The target is the T9SS type A sorting domain-containing protein from Paramuribaculum intestinale.

Target sequence: MPDIMVGEGMLTLNAATGKSETFHIYGITGQLIKRLEIKAGDSAQLELQRGVYIVKCSHWARKIMVK

Starting binder: DEDEDKKPRLARLFKKNGKYYLAGDVEEDGKLIDKTVEISKKQFKEYKKKMKKLGYGDNFFDFEDEDGNEVVMLFLDEDQEEDYEAILKFIKEQ

Predicted starting complex, target first:
Amino acid sequence: MPDIMVGEGMLTLNAATGKSETFHIYGITGQLIKRLEIKAGDSAQLELQRGVYIVKCSHWARKIMVK
Amino acid sequence: DEDEDKKPRLARLFKKNGKYYLAGDVEEDGKLIDKTVEISKKQFKEYKKKMKKLGYGDNFFDFEDEDGNEVVMLFLDEDQEEDYEAILKFIKEQ
């Protein structure tokens, strides 16, 4: 299952083992901010300003708050 | 992988600075364009109600910030294509 971790000023994105994942990150007006493809079992970090975001992947969509 | 990662079917409403908006990706001349149109408060409430009814799990979001701005988002799936297209048609015709 793909997963995310929210830190201060950043978002860590984890692709599940065995499957590459594409994440879409949306801002407060629902505008697409970033699209990232992450290879199976890999992780990436994205620096984000303070705010509310929606993260969408193939399995779920979640609201996050970056502080 | 290439550019296959098809954009999610996303419809959104938002309130910003006392004004109300509906937005989505409409196709014009073979290209997807993110288009936003201003709507009335009445239309905002009507669309919010409709979008909430189309939600069925973790695909509908309604959140408000400290300044009174609001964002409503709905990710529509493949079997909701008619509902998605109706929203996009309204946006395109404005």

All structures and effects described here are computational predictions, and none was measured in an experiment.

## Trial 1: K7→L

The binder's loop residue K7 only grazed target H24. Replacing it with leucine left predicted affinity about the same, so the starting design remained the current lead. L7 brushed target H24 and L32, probably too lightly for its hydrophobic surface to matter.

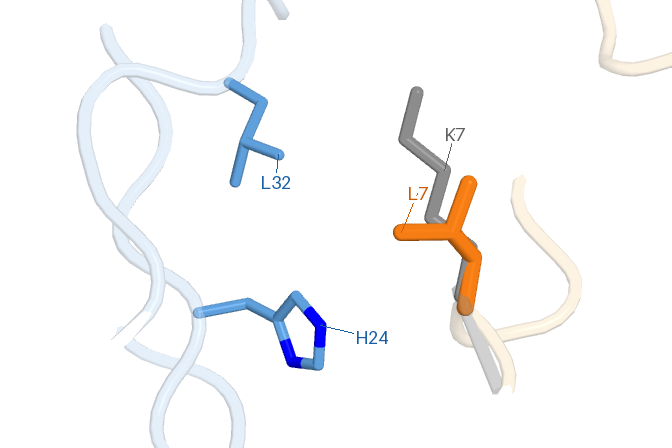
K7→L beside target H24 and L32, with the old side chain gray, the new one orange and target residues blue. These views use one predicted model apiece and draw its polar contacts as dashes; the text follows the consensus of the predictions, so the two can differ.

## Trial 2: F75→H

F75, on binder strand 5, rested against target Y26, I54, K56 and A61. Histidine was predicted to weaken binding greatly and was not kept. No reliable bound arrangement emerged, so new contacts could not be assigned. A smaller, polar ring plausibly suited this largely nonpolar patch poorly.

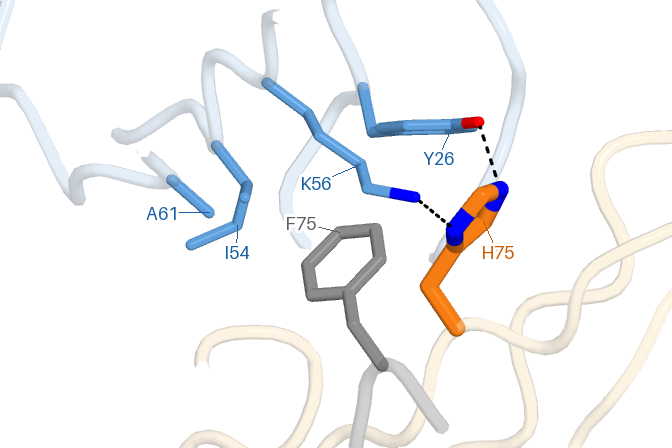
F75→H with target Y26, I54, K56 and A61.

## Trial 3: F75→M

Methionine next replaced the same ring between target Y26, I54, K56 and A61. Predicted affinity decreased sharply, and F75 stayed. The binder's placement was again uncertain. Since methionine is nonpolar, the two trials together suggested that phenylalanine's size and shape mattered as well as its hydrophobicity.

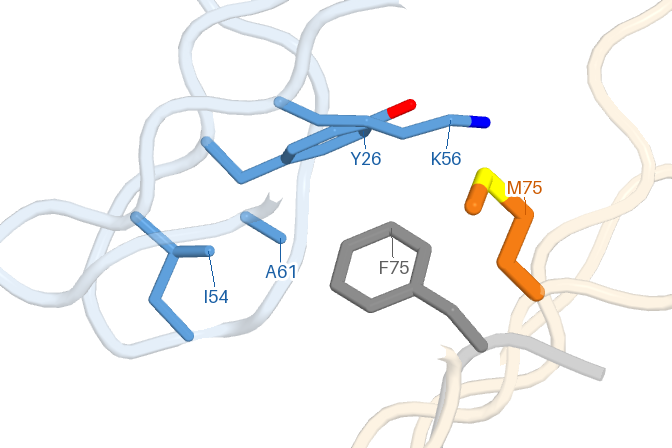
F75→M with target Y26, I54, K56 and A61.

## Trial 4: L74→V

L74, also on binder strand 5, had no lasting contact with the target. Predicted affinity increased with valine, and this variant became the current lead. V74 made no steady contact either, while binder F63 lost its contact with target V52. The contacts did not explain the gain, though valine's preference for strands may have helped.

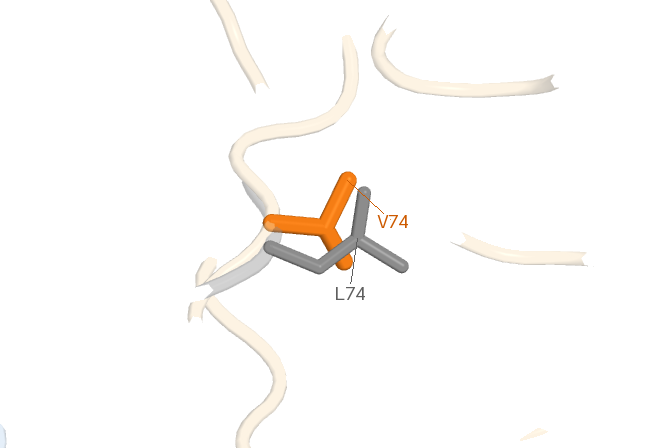
L74→V, with no target residue close enough to draw.

## Trial 5: F63→L

On binder strand 4, F63 lay against target I28, I54 and K63. Leucine was predicted to strengthen binding and was carried forward. L63 touched just the two isoleucines, and binder D5 no longer sat near the like-charged target E37. A better aliphatic fit or reduced repulsion could have contributed.

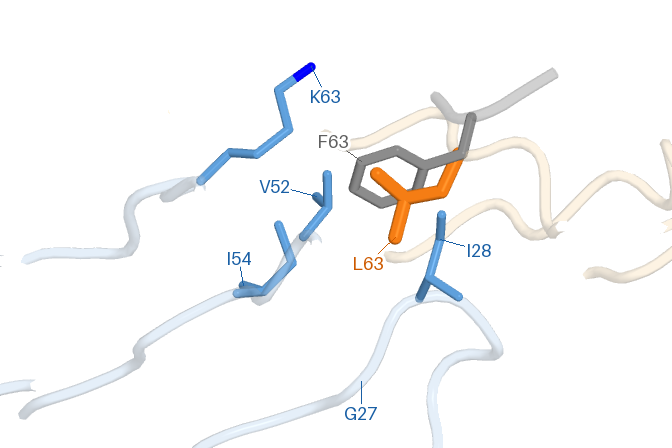
F63→L among target G27, I28, V52, I54 and K63.

## Trial 6: G24→F

G24, on binder strand 2, made no consistent target contact. Phenylalanine caused a large decrease in predicted affinity and was dropped. F24 did not engage the target either, but binder M73 lost target Y26, and binder R12 gained a hydrogen bond to the target T29 backbone. The added bulk may have disturbed the binder's own packing.

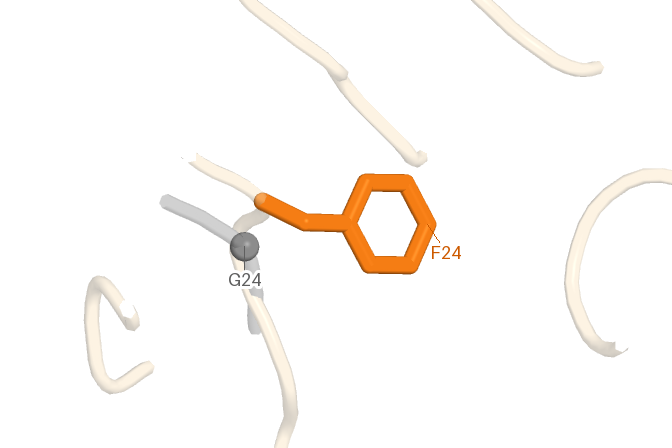
G24→F, with no target residue within drawing range.

## Trial 7: L10→F

L10, on binder strand 1, leaned on target Y26. The mutation was predicted to weaken binding substantially, so leucine stayed. F10 touched target Y26 and G30, and binder M73 traded Y26 for target I28 and T29. Binder R12 and V71 lost target G30 and T29, respectively, while binder D5 again approached target E37. The larger ring probably crowded its neighbors.

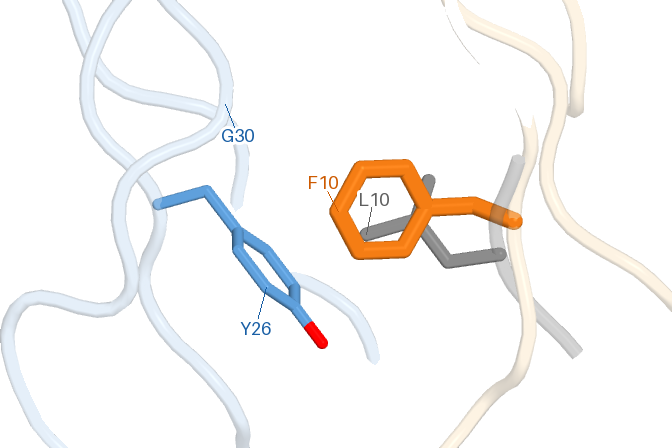
L10→F against target Y26 and G30.

## Trial 8: K6→D

The binder's loop residue K6 made only glancing contact with target H24. Aspartate increased predicted affinity and joined the current lead. Binder D6 and D3 both formed salt bridges with target R35, and binder R12 gained a hydrogen bond to the target T29 backbone. Reversing the charge likely drew this acidic loop toward the target's arginine.

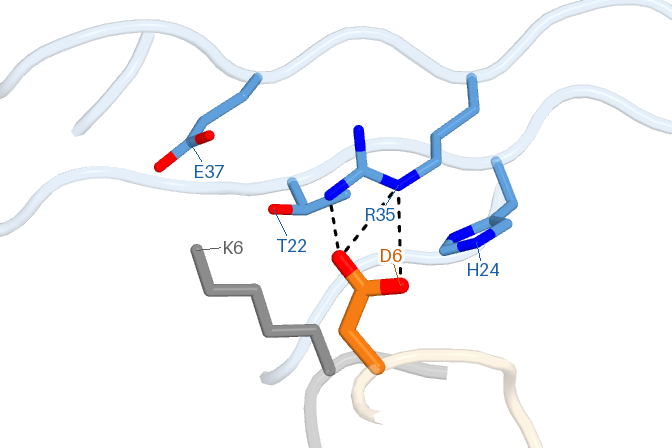
K6→D near target T22, H24, R35 and E37.

## Trial 9: K7→L

Binder K7, now beside D6, still only skimmed target H24. Leucine made no appreciable difference to predicted affinity and was not retained. As before, it brushed target H24 and L32, suggesting that the position remained peripheral.

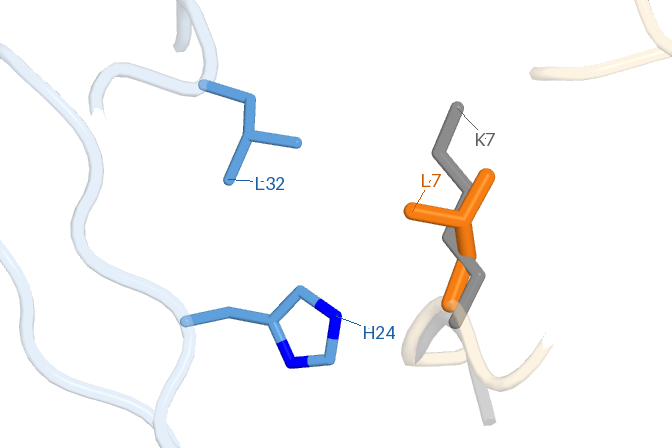
K7→L beside target H24 and L32.

## Trial 10: R12→N

R12, on binder strand 1, hydrogen-bonded to the target T29 backbone and lay across G30. Predicted affinity fell steeply with asparagine, and the current lead stood. N12 kept the hydrogen bond but lost G30. Binder F14 and M73 gained contacts with target T29 and I28, while binder F61, L63 and V71 lost target K63, I28 and T29, respectively. The hydrogen bond alone apparently could not replace arginine's reach.

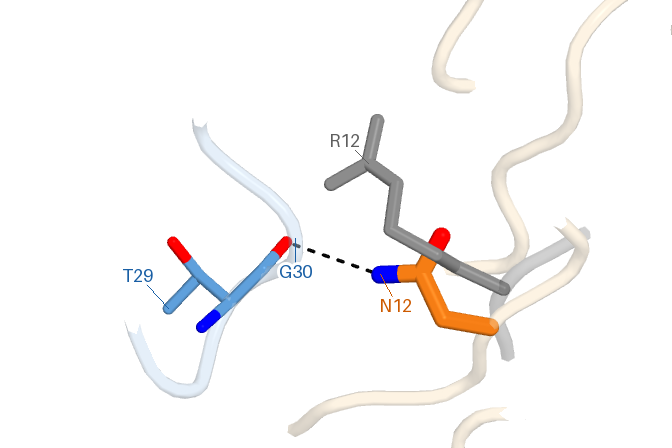
R12→N at target T29 and G30.

## Trial 11: V71→F

V71, on binder strand 5, touched target T29. Phenylalanine was predicted to strengthen binding and entered the current lead. F71 reached both I28 and T29 on the target, although binder M73 lost target Y26. The larger side chain probably covered this target loop more fully.

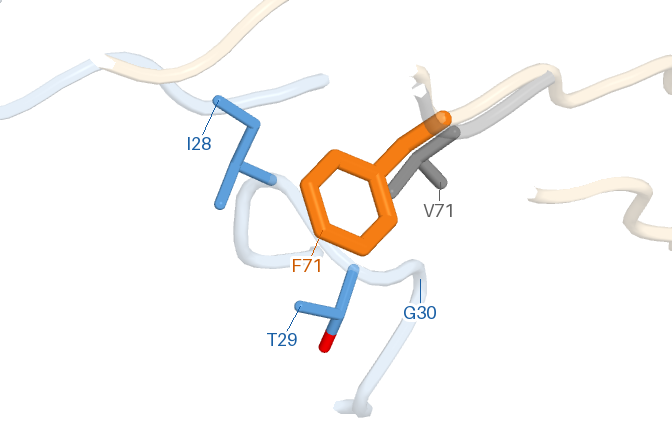
V71→F beside target I28, T29 and G30.

## Trial 12: P8→E

The binder's loop residue P8 nestled against target H24 and K56. Predicted affinity decreased with glutamate, so proline stayed. E8 kept both contacts and added a salt bridge to K56, while binder D6 gained a backbone hydrogen bond to target H24. These gains did not explain the result; losing proline's rigidity may have outweighed them.

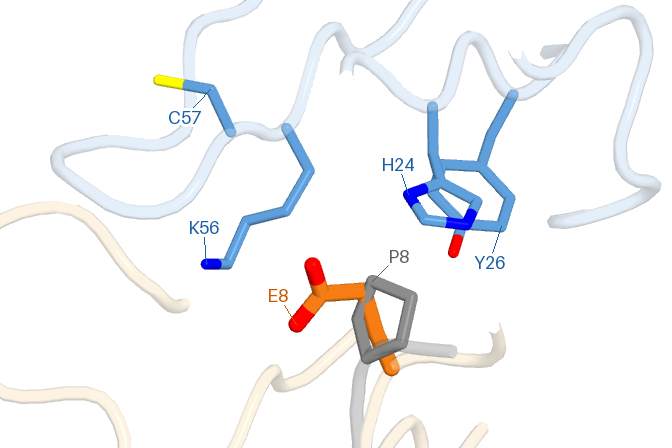
P8→E with target H24, Y26, K56 and C57.

## Trial 13: D3→A

In the current lead, binder loop residue D3 made a backbone hydrogen bond to target R35. Predicted affinity was essentially unchanged with alanine, which was not adopted. A3 rested against R35 instead. The charge here may have been dispensable because binder D6 already paired with that arginine.

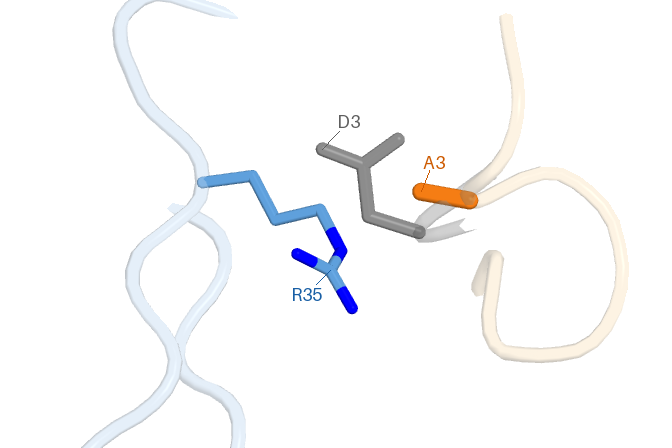
D3→A next to target R35.

## Trial 14: D3→E

Binder D3, with its backbone hydrogen bond to target R35, was next lengthened to glutamate. Predicted affinity held roughly level, and D3 remained. E3 had no persistent target contact, again suggesting that this position contributed little.

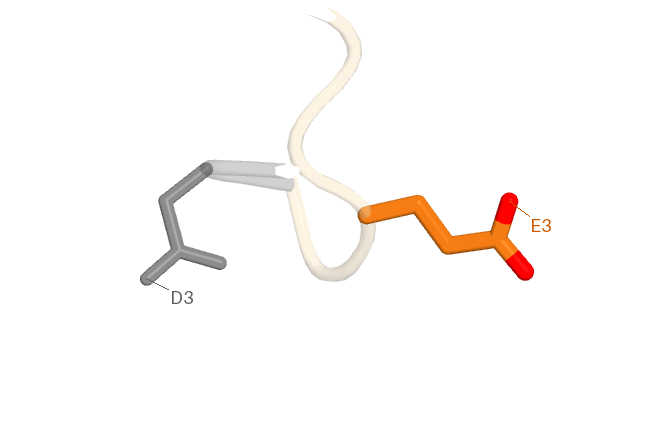
D3→E, with the old binder overlaid on the new pose and no target residue close enough to draw.

## Trial 15: D58→G

D58, in a binder loop, lightly touched target A61. Glycine was predicted to leave binding much as it was and was not kept. G58 grazed A61 too, so the acidic side chain probably added little.

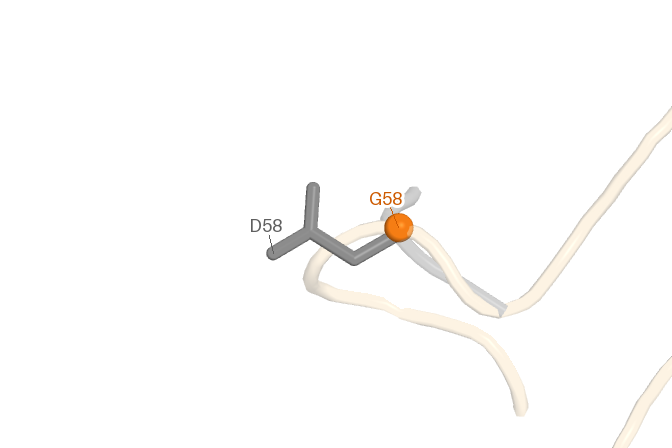
D58→G, with no target residue near enough to show.

## Trial 16: F71→H

Binder F71 covered target I28 and T29. With histidine, predicted affinity hardly moved, and the current lead was unchanged. H71 kept both contacts, and binder D65 gained one with I28. Unlike position 75, this site seemed to tolerate a polar ring.

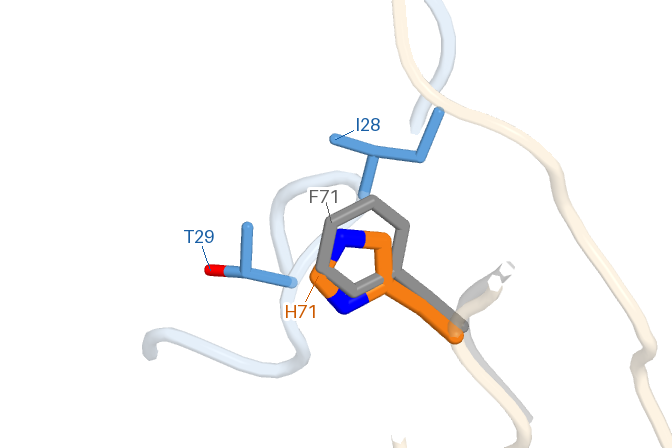
F71→H against target I28 and T29.

## Trial 17: R12→L

Leucine replaced binder R12, which contacted target G30 and hydrogen-bonded to the T29 backbone. This was predicted to weaken binding severely, and arginine was retained. L12 preserved the G30 contact but lost the hydrogen bond, the reverse of asparagine. Arginine's advantage likely lay in supplying both.

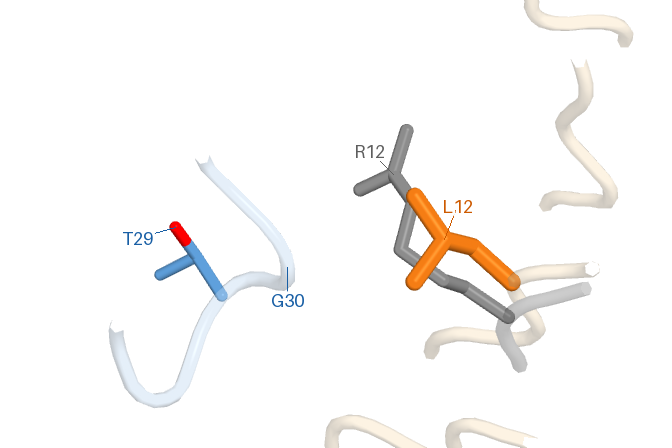
R12→L at target T29 and G30.

## Trial 18: F71→Y

Tyrosine added a hydroxyl to binder F71, the ring lying on target I28 and T29. Predicted affinity stayed about level, so F71 remained. Y71 made the same contacts, suggesting that coverage by a ring mattered more than its polarity.

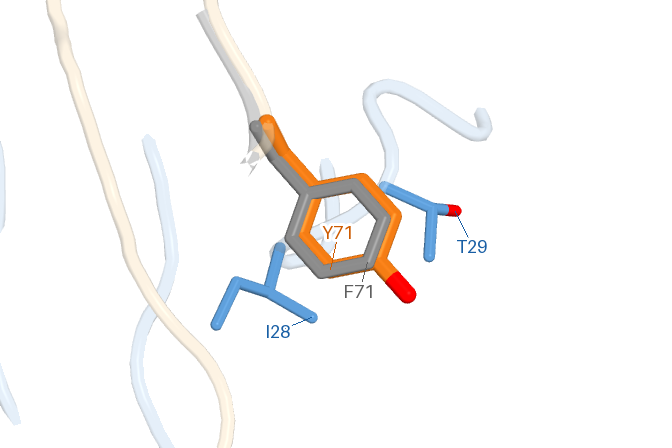
F71→Y against target I28 and T29.

## The final design and what the target favors

The best design combined K6→D + F63→L + V71→F + L74→V, and its predicted affinity was far higher than that of the starting binder.

Final binder: DEDEDDKPRLARLFKKNGKYYLAGDVEEDGKLIDKTVEISKKQFKEYKKKMKKLGYGDNFFDLEDEDGNEFVMVFLDEDQEEDYEAILKFIKEQ

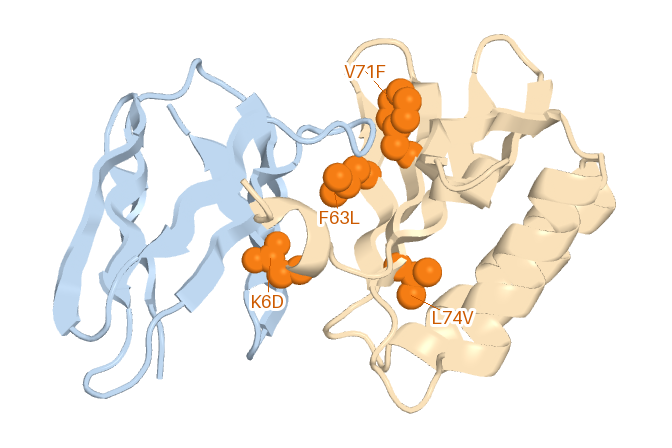
The final complex, with the target pale blue, the binder pale orange and the side chains that differ from the start as orange spheres.

The predictions favored a nonpolar binder face centered on target I54, formed by F61, L63, M73 and F75, with L10 against target Y26. Phenylalanine was strongly preferred at binder position 75, whereas leucine outperformed it at 10 and 63. F61 and M73 were never varied, so their preferences remained unknown.

Along the target's I28–G30 loop, the predictions favored arginine at binder position 12 and an aromatic ring at 71, where phenylalanine, histidine and tyrosine were comparable. They also favored aspartate at binder position 6, facing target R35, proline at 8, and valine at 74, away from direct contact. Binder positions 3, 7 and 58 were indifferent to the mutations tried.

The binder changes to avoid, by these predictions, were histidine or methionine at 75, a bulky ring at 10 or 24, shorter side chains at 12, and glutamate in place of P8, even though it added a salt bridge.